Researcher: What makes this site hard to bind? The target is a YCII-related domain-containing protein from Agaricomycetes, a class of fungi, and the binder is a nanobody of 122 residues.

Modeller: It mixes two kinds of chemistry. A greasy helix face needs nonpolar cover, yet opposite charges sit beside it, and a nearby loop offers a lysine, a histidine and exposed backbone. A binder has to bury the grease without stranding the charges. Everything here, structures and outcomes alike, comes from a prediction model's own scoring of the interface; nothing is measured in a lab.

Researcher: These are the sequences, each numbered straight along its chain.

Target: MSAASTADCAPKKHLFMVYAPDKTEEGTLARRLAVREQHLAASKPRHESGLTRVGGMFTTPEGVTSPDAPKHMLGSLMIYEAESIEQVKEIIENDIYYTSGVWDPARMVIAPFFTGHPI

Starting nanobody: QVQLQESGGGLVQAGGSLRLSCAAAGRISSIYYMGWFRQAPGKEREFVGTMDWSDGSTYYADSVKGRFIISRDNAKNTVYLQMNSLKPEDTAVYYCAAEVLTDGTFSGFDYWGQGTQVTVSS

Here is the predicted structure of the unmutated complex.
């Protein structure tokens, strides 16, 4: 018989989606760009570990009308593989986009996510 | 691969002006942002401003807004930073940076110049 370890009883993980639109007030995009390098650096370990399954920004529909169409950033979209929704909320609330006032908490959606197809 | 080369740095008195240039070479067709960062001794590198290459829109850090102006010459693939009303606090190495769009992916500023020193004396 072997001694069980905490790793052998690791908690279940679930997928969570985050819809994080940016504030609509003037100057928000400049603020996003000013802190984006810090945001990307903090996000990189989560992408590498697989905690962040999808991460990116979304734009107005104009952004796909031609190859050179302007990409007017409107916010972020993430899918996390995490132990709980509380873990996801903590990640979001400590993100520089949250703390510096880029994301709009009033329009943010954090919810469990169940795929129709594997991701 | 994109190569960036800054020029135009130097010593200037407070209240003066200076214009930096950054020329891009290489696979420049996918450049989406070109802009400027700066780093003072003992401080982290900070965003100064950028231009969206698709439509020419410009975005600035609060500390330089109204004093610095980004412009471009499309024919020469060159971005400029006109720095007016310079303060000793603006003393830093100024870096040109570019972000490219590859297959719809934005990964941040991936290409950097070597930097040009700007020193503002009081």
């Amino acid at each position: 018989m072997s001694a069980a370890s905490t790793a052998d009883c690791a908690p279940k993980k679930h997928l969570f989606m985050v819809y994080a639109p940016d504030k609509t007030e003037e100057g928000t995009l400049a603020r996003r760009l000013a802190v984006r390098e810090q945001h990307l650096a903090a996000s990189k370990p989560r992408h590498e570990s697989g905690l962040t399954r999808v991460g990116g920004m979304f734009t107005t529909p104009e952004g796909v009308t031609s190859p050179d169409a302007p990409k007017h950033m409107l916010g972020s979209l993430m899918i996390y593989e995490a132990e709980s929704i509380e873990q996801v909320k903590e990640i979001i609330e400590n993100d520089i986009y949250y703390t510096s006032g880029v994301w709009d908490p009033a329009r943010m959606v954090i919810a469990p996510f169940f795929t129709g197809h594997p991701i | 691969q994109v190569q960036l080369q800054e020029s135009g740095g130097g010593l200037v008195q407070a209240g003066g002006s200076l214009r930096l240039s950054c020329a891009a070479a290489g696979r420049i067709s996918s450049i989406y942002y070109m802009g400027w960062f700066r780093q003072a001794p003992g401080k982290e590198r900070e965003f100064v401003g950028t231009m969206d290459w698709s439509d020419g829109s410009t975005y600035y850090a609060d500390s330089v807004k109204g004093r610095f102006i980004i412009s471009r010459d499309n024919a020469k693939n060159t971005v400029y930073l006109q720095m007016n009303s310079l303060k000793p606090e603006d003393t830093a190495v100024y870096y040109c940076a570019a972000e490219v769009l590859t297959d719809g992916t934005f990964s941040g500023f991936d290409y950097w110049g070597q930097g040009t020193q700007v020193t503002v004396s009081s």

Modeller: On the target, Leu29, Ala30, Leu33 and Ala34 form the greasy helix face, with Arg36 and Glu37 alongside. Met57 lies on a strand, and Pro70, Lys71, His72 and Met73 lie in the loop. In the starting model, the binder's Tyr59 covers Leu29, Ala30 and Leu33, its Glu99 pairs with Arg36, and its Tyr32 and Phe106 rest against Lys71. That design is the first reference.

Researcher: Take Tyr59, in CDR2. What follows from methionine in its place, together with leucine in place of Ser107 in CDR3?

Modeller: Computed binding goes down sharply, so the reference stays. Tyr59 covers the target's Leu29, Ala30 and Leu33, while Ser107 only grazes Leu40. With both changes, the model finds no credible placement. Methionine lacks an aromatic ring, which may matter, but the pair can't be separated.

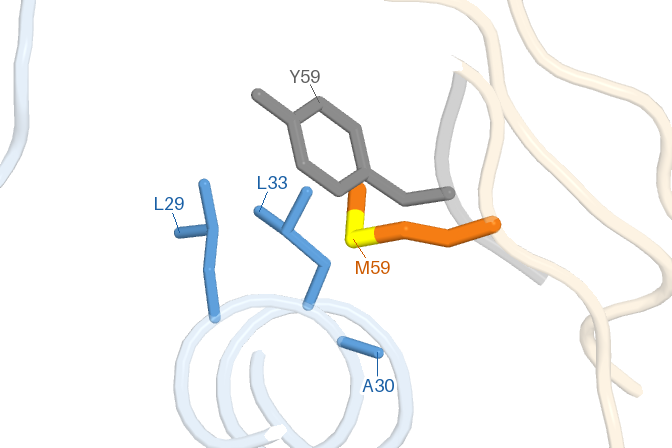
Methionine in place of Tyr59 near the target's Leu29, Ala30 and Leu33, with the old side chain gray, the new one orange and the target blue. The close-ups each come from a single predicted structure, whose polar contacts are dashed; the text goes by what most predictions agree on, which may be fewer bonds.

Researcher: Next, CDR3: aspartate in place of Glu99. The charge is the same and the side chain is shorter.

Modeller: The variant is expected to be a much weaker binder, and the reference holds. Glu99 forms a salt bridge with the target's Arg36; with Asp99 the model is no longer sure how the two proteins meet. Since only length differs, the likely reason is that aspartate falls short of the arginine.

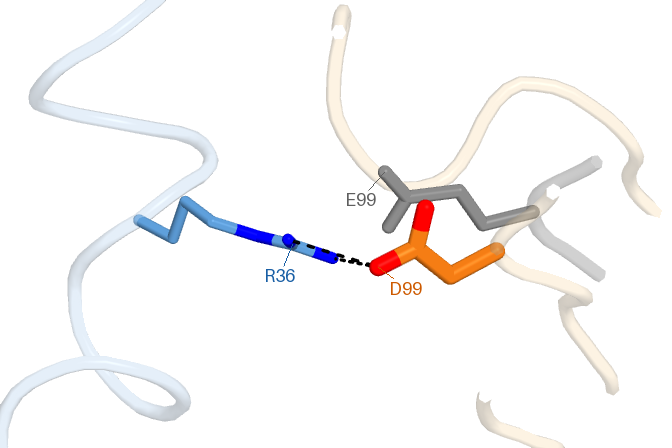
Aspartate in place of Glu99, facing the target's Arg36.

Researcher: What about phenylalanine in place of Tyr59, with isoleucine in place of Phe109 in CDR3?

Modeller: This pair ranks far worse and is dropped. In the reference, Tyr59 covers the leucines and alanine of the helix, and the backbone of Phe109 hydrogen-bonds to the target's Glu37. Neither contact can be read in the variant, because no trustworthy pose emerges. Which change does the harm stays open.

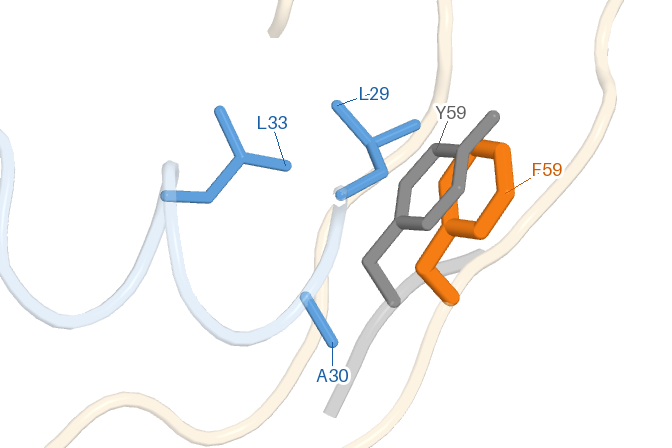
Phenylalanine in place of Tyr59 beside the target's Leu29, Ala30 and Leu33.

Researcher: And tryptophan in place of Tyr59, with methionine in place of Phe109?

Modeller: The modelled interaction gets much weaker, so the reference is unchanged. Again the placement is too uncertain to show what replaces Tyr59's cover of the helix or the Phe109 backbone bond to Glu37. Tryptophan is bulkier than tyrosine and could crowd the helix, though methionine at 109 may be equally to blame.

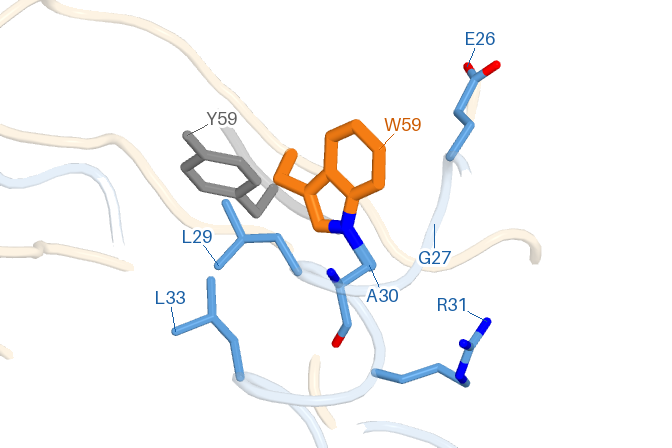
Tryptophan in place of Tyr59 near the target's Leu29, Ala30 and Leu33.

Researcher: Asp52, in CDR2, has no steady contact with the target. What does tyrosine in place of Asp52 do?

Modeller: It is predicted to impair binding, plainly though not drastically, and the reference stays. Tyr52 does find the loop: it rests on the target's Pro70, and its side chain hydrogen-bonds to the backbone of Lys71. Meanwhile the binder's Phe106 loses its contact with Lys71. The new contacts may not repay that loss.

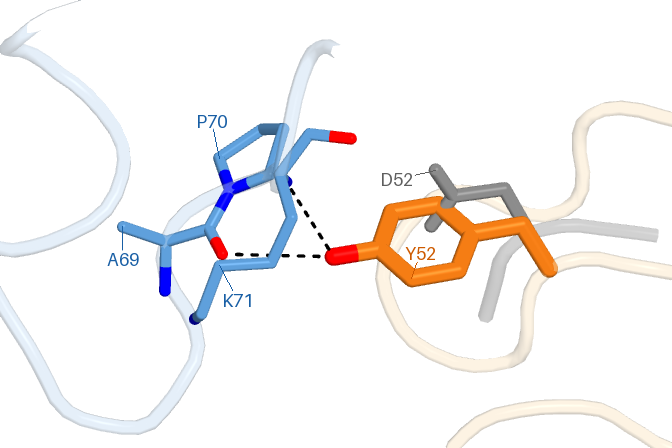
Tyrosine in place of Asp52 at the target's Ala69, Pro70 and Lys71.

Researcher: Back to CDR3, with methionine in place of Glu99 and proline in place of Val100.

Modeller: Computed binding falls a long way; the reference remains. Glu99 holds the salt bridge to the target's Arg36, whereas Val100 has no steady contact. The variant yields no dependable pose. Methionine carries no charge to pair with arginine, a probable cause, but proline stiffens the backbone and could contribute too.

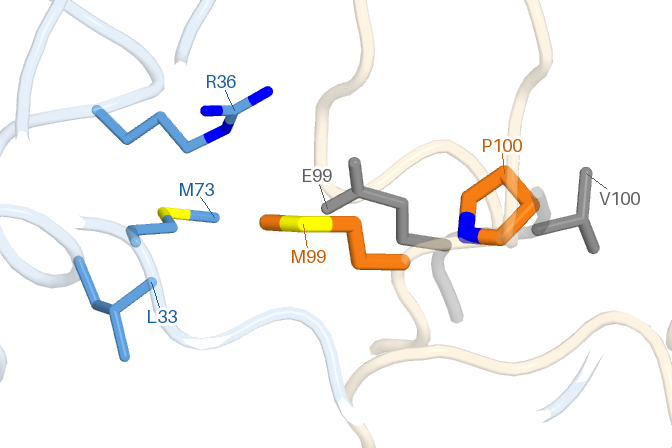
Methionine in place of Glu99 and proline in place of Val100, near the target's Leu33, Arg36 and Met73.

Researcher: What about a charge on the helix face: glutamate in place of Tyr59, alone?

Modeller: It ranks far worse, and the reference keeps its tyrosine. Tyr59 sits over the target's Leu29, Ala30 and Leu33, and with Glu59 the model can't commit to a binding mode. Here the single change is responsible. Putting a negative charge against a nonpolar patch is the likely fault.

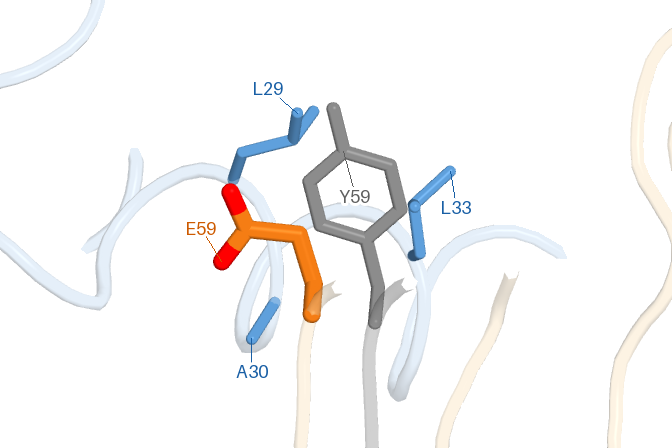
Glutamate in place of Tyr59 at the target's Leu29, Ala30 and Leu33.

Researcher: Now tryptophan in place of Tyr32 in CDR1, together with tyrosine in place of Asp52.

Modeller: The pair is predicted to improve binding, and it becomes the new reference. Tyr32 rests on the target's Lys71 and hydrogen-bonds to its backbone; Trp32 keeps that bond and covers Met57 and Met73 instead. Tyr52 touches Pro70, Lys71 and His72 and also bonds to the Lys71 backbone. Elsewhere, the binder's Thr50 gains Leu33 and Asp55 bonds to His72, though Glu99 now lies close to the like-charged Glu37. Tyrosine at 52 ranks worse by itself, so the gain seems to depend on Trp32, whose larger aromatic surface suits the methionines.

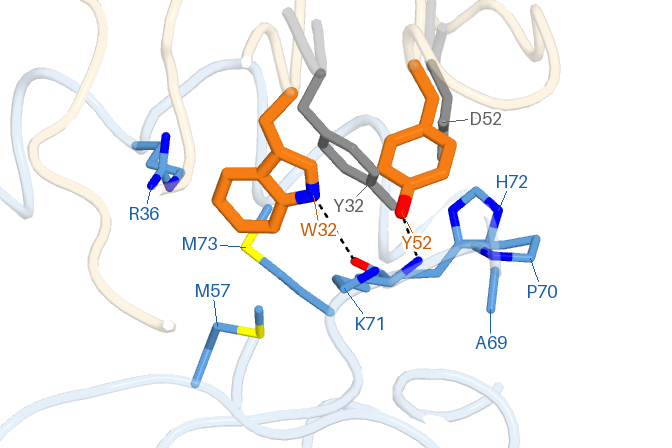
Tryptophan in place of Tyr32 and tyrosine in place of Asp52, around the target's Met57, Lys71, His72 and Met73.

Researcher: On this reference, Phe106 in CDR3 rests against the target's Gly56 and Met57. What does valine in place of Phe106 do?

Modeller: Computed binding goes down, so Phe106 stays. Val106 still touches Met57 but loses Gly56, and the binder's Asp55 drops its hydrogen bond to His72. The close approach of Glu99 to Glu37 also disappears, which ought to help but evidently isn't enough. Valine is probably too small to give the same cover.

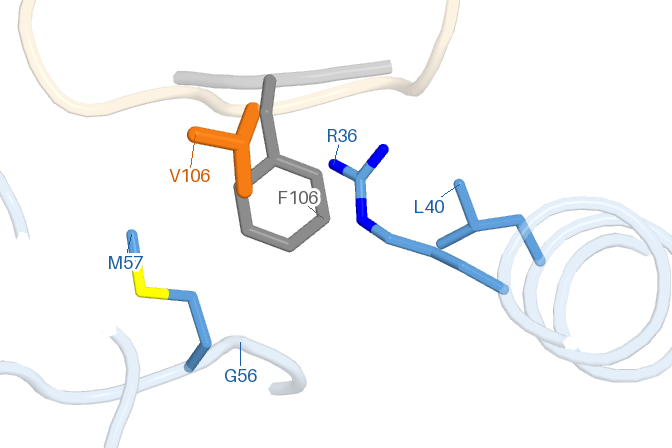
Valine in place of Phe106 near the target's Gly56 and Met57.

Researcher: Try valine in place of Thr50 in CDR2, with serine in place of Leu101 in CDR3.

Modeller: This is expected to be a much weaker binder, and the reference doesn't move. Val50 keeps Thr50's contact with the target's Leu33, but Ser101 loses Leu101's contact with Lys71. The backbone bond and packing of Phe109 at Glu37 vanish too, while the binder's Arg45 gains a salt bridge there. The small, polar serine is the likelier weak point, though the two changes aren't tested apart.

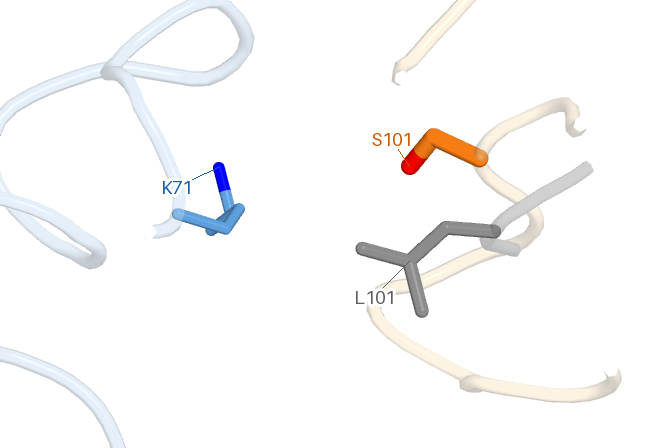
Serine in place of Leu101, beside the target's Lys71.

Researcher: Phenylalanine in place of Tyr59 again, this time without a partner?

Modeller: It ranks about level with the reference, which is kept. Phe59 covers the same target residues as Tyr59, namely Leu29, Ala30 and Leu33. The two side chains differ only by a hydroxyl, so the aromatic ring appears to do most of the work here.

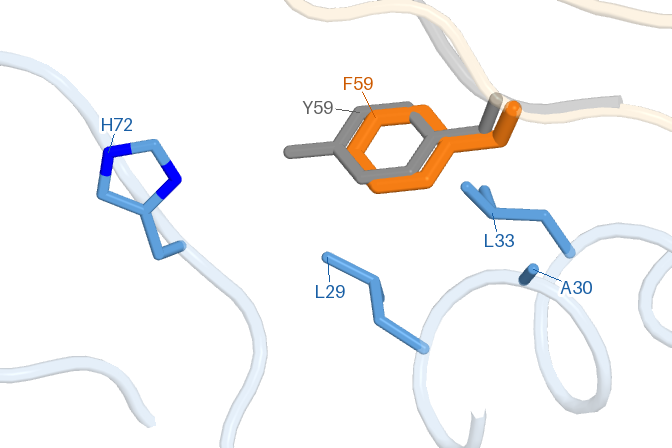
Phenylalanine in place of Tyr59 over the target's Leu29, Ala30 and Leu33.

Researcher: And the reverse swap at the other position: tyrosine in place of Phe109?

Modeller: The modelled interaction gets stronger, and Tyr109 joins Trp32 and Tyr52 in the new reference. Oddly, Tyr109 itself has no steady contact; Phe109's backbone bond to the target's Glu37 and its packing there are both gone. In exchange, the binder's Arg45, in the framework, forms a salt bridge with Glu37, and Glu99 no longer crowds that like charge. Better-matched charges around Glu37 plausibly explain the gain.

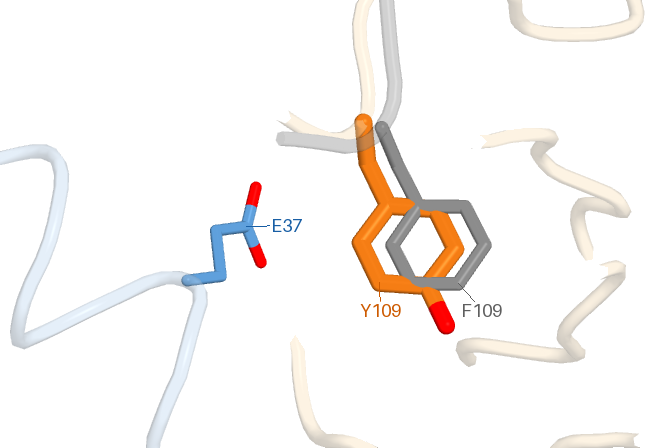
Tyrosine in place of Phe109 near the target's Glu37.

Researcher: Phe106 now also touches the target's Arg36. What about tyrosine in its place, along with asparagine in place of Ser54 in CDR2?

Modeller: The pair ranks far worse, so the reference stands. Asn54 gains Pro70 and Lys71, including a side-chain bond to the Lys71 backbone, where Ser54 barely met Asp68. But Tyr106 trades Arg36 and Met57 for Gly55 and Gly56, and the whole binder shifts. Trp32 loses its bond to Lys71, and Arg45 its bridge to Glu37. Those losses may outweigh the gains; neither change can be singled out.

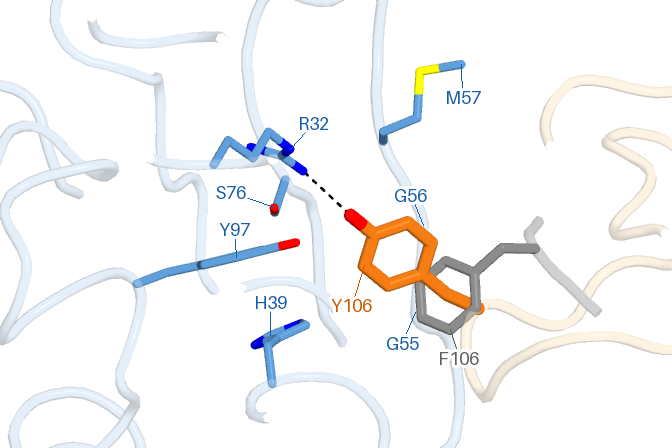
Tyrosine in place of Phe106 near the target's Gly55, Gly56 and Met57, with the old binder laid onto the new pose.

Researcher: Consider threonine in place of Tyr59 and glutamine in place of Phe106.

Modeller: Computed binding drops heavily, and neither change is carried forward. Thr59 keeps only Leu33 of the three helix residues, while Gln106 leaves Arg36, Gly56 and Met57 for the target's Lys44 and His47. The pose shifts, again costing the Trp32 bond to Lys71 and the Arg45 bridge to Glu37. Two aromatic side chains give way to smaller or more polar ones, a likely cause taken together.

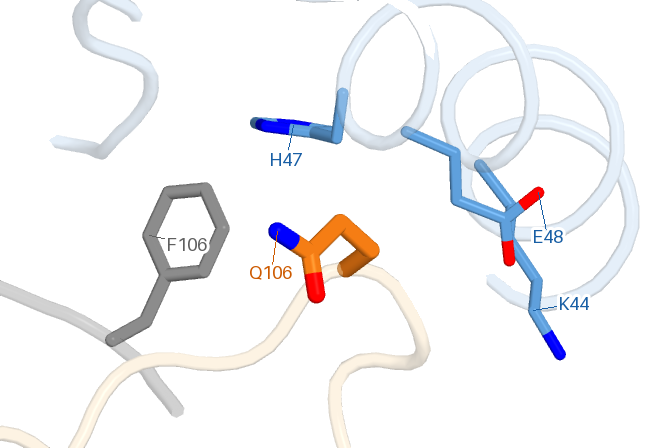
Glutamine in place of Phe106 near the target's Lys44 and His47, with the old binder laid onto the new pose.

Researcher: Thr50 sits against the target's Leu33. What does histidine in its place do?

Modeller: It is predicted to impair binding severely, so Thr50 remains. The model offers no reliable pose for His50, and its contacts can't be compared. Histidine is bulkier than threonine and has a polar ring, a doubtful match for a leucine.

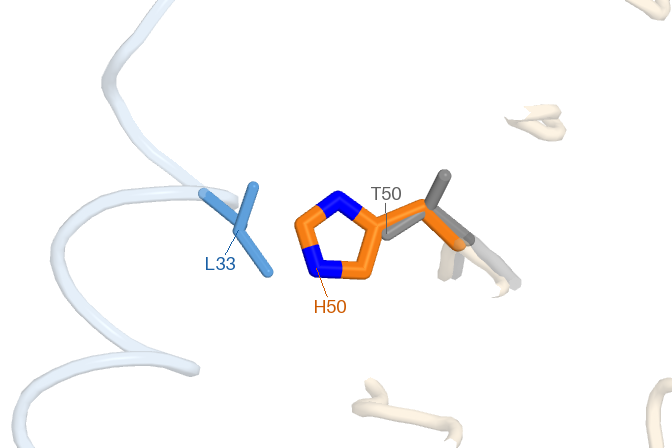
Histidine in place of Thr50 near the target's Leu33, laid onto the earlier design's pose.

Researcher: Then a larger aromatic in CDR3: tryptophan in place of Phe106, alone?

Modeller: The variant ranks far worse, and the reference keeps Phe106. Trp106 still covers the target's Gly56 and Met57 but gives up Arg36. One lost contact hardly accounts for so large a fall. Excess bulk is a possible reason, but the contacts don't prove it.

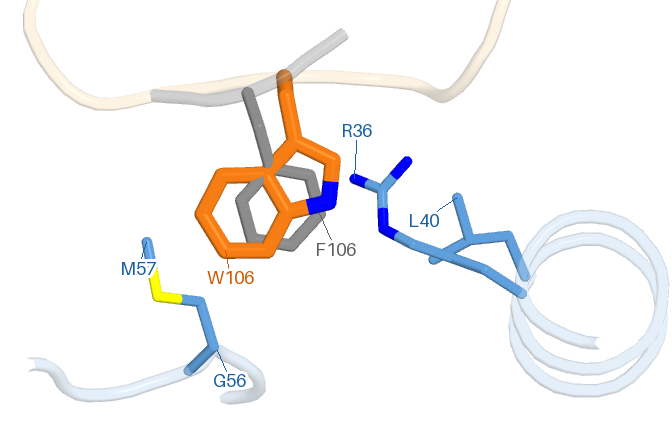
Tryptophan in place of Phe106 near the target's Arg36, Gly56 and Met57.

Researcher: And smaller side chains at both positions: serine in place of Tyr59, leucine in place of Phe106?

Modeller: This is expected to be a far weaker binder; the reference is unchanged. Ser59 bonds to the backbone of the target's Ala34 and keeps Leu33, but uncovers Leu29 and Ala30. Leu106 retains only Met57. The pose moves, and Arg45 loses its bridge to Glu37. Lost nonpolar cover is the probable reason, shared between the two changes.

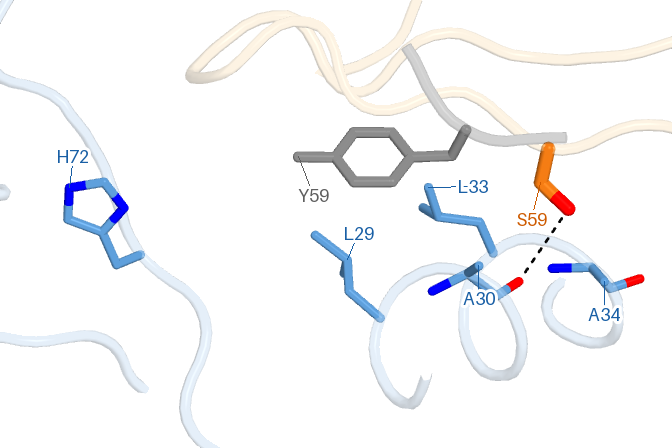
Serine in place of Tyr59 near the target's Leu29, Ala30, Leu33 and Ala34.

Researcher: Last position to consider, Tyr52, which touches Pro70, Lys71 and His72 on the target. What about leucine in its place?

Modeller: Computed binding goes up, and Leu52 enters the reference. On paper it gives something away: Leu52 touches only His72 and lacks Tyr52's bond to the Lys71 backbone. Yet the binder's Trp32 now rests on Lys71 as well, and Asp55 reaches Pro70. Neighbours may cover the loop well enough without the tyrosine, although the contacts alone don't settle why this is better.

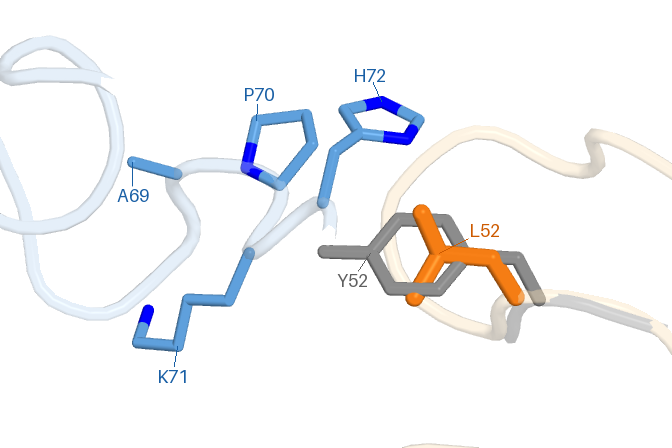
Leucine in place of Tyr52 at the target's Pro70, Lys71 and His72.

Researcher: Which design finishes best, and how does it differ from the start?

Modeller: The last reference does. It carries tryptophan in place of Tyr32, leucine in place of Asp52 and tyrosine in place of Phe109, and it ranks far better than the starting design, with a confidently predicted interface.

Best design: QVQLQESGGGLVQAGGSLRLSCAAAGRISSIWYMGWFRQAPGKEREFVGTMLWSDGSTYYADSVKGRFIISRDNAKNTVYLQMNSLKPEDTAVYYCAAEVLTDGTFSGYDYWGQGTQVTVSS

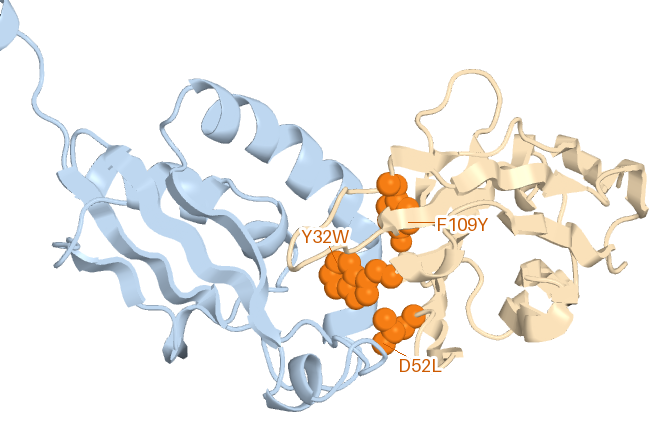
The whole final complex, with the target pale blue, the binder pale orange and the side chains that differ from the start as orange spheres.

Researcher: So what does this target want from a binder?

Modeller: The predictions favor a flat aromatic at binder position 59, over Leu29, Ala30 and Leu33. Tyrosine and phenylalanine rank alike there, and glutamate alone is very poor. Methionine, tryptophan, threonine and serine appear only in losing pairs, so the case against them is less certain.

At 106, phenylalanine suits Gly56 and Met57 best: valine is worse and tryptophan much worse, each alone. At 99, glutamate is favored for pairing with Arg36, and even aspartate fails. Near Glu37, a positive charge such as Arg45 looks useful, but it can't rescue a design by itself, since the bridge also forms in the losing pair with Val50 and Ser101.

Tryptophan at 32 looks good against Met57, Lys71 and Met73, though it is only tested alongside a change at 52. There, leucine beats tyrosine once Trp32 is present. Threonine at 50 is best left alone, as histidine is badly tolerated, and a nonpolar residue at 101 seems wise beside Lys71.

What to avoid is charge on the greasy helix face, a shortened partner for Arg36, and the wrong size at 106. And counting contacts isn't enough: tyrosine at 52 gains several by itself and still ranks worse.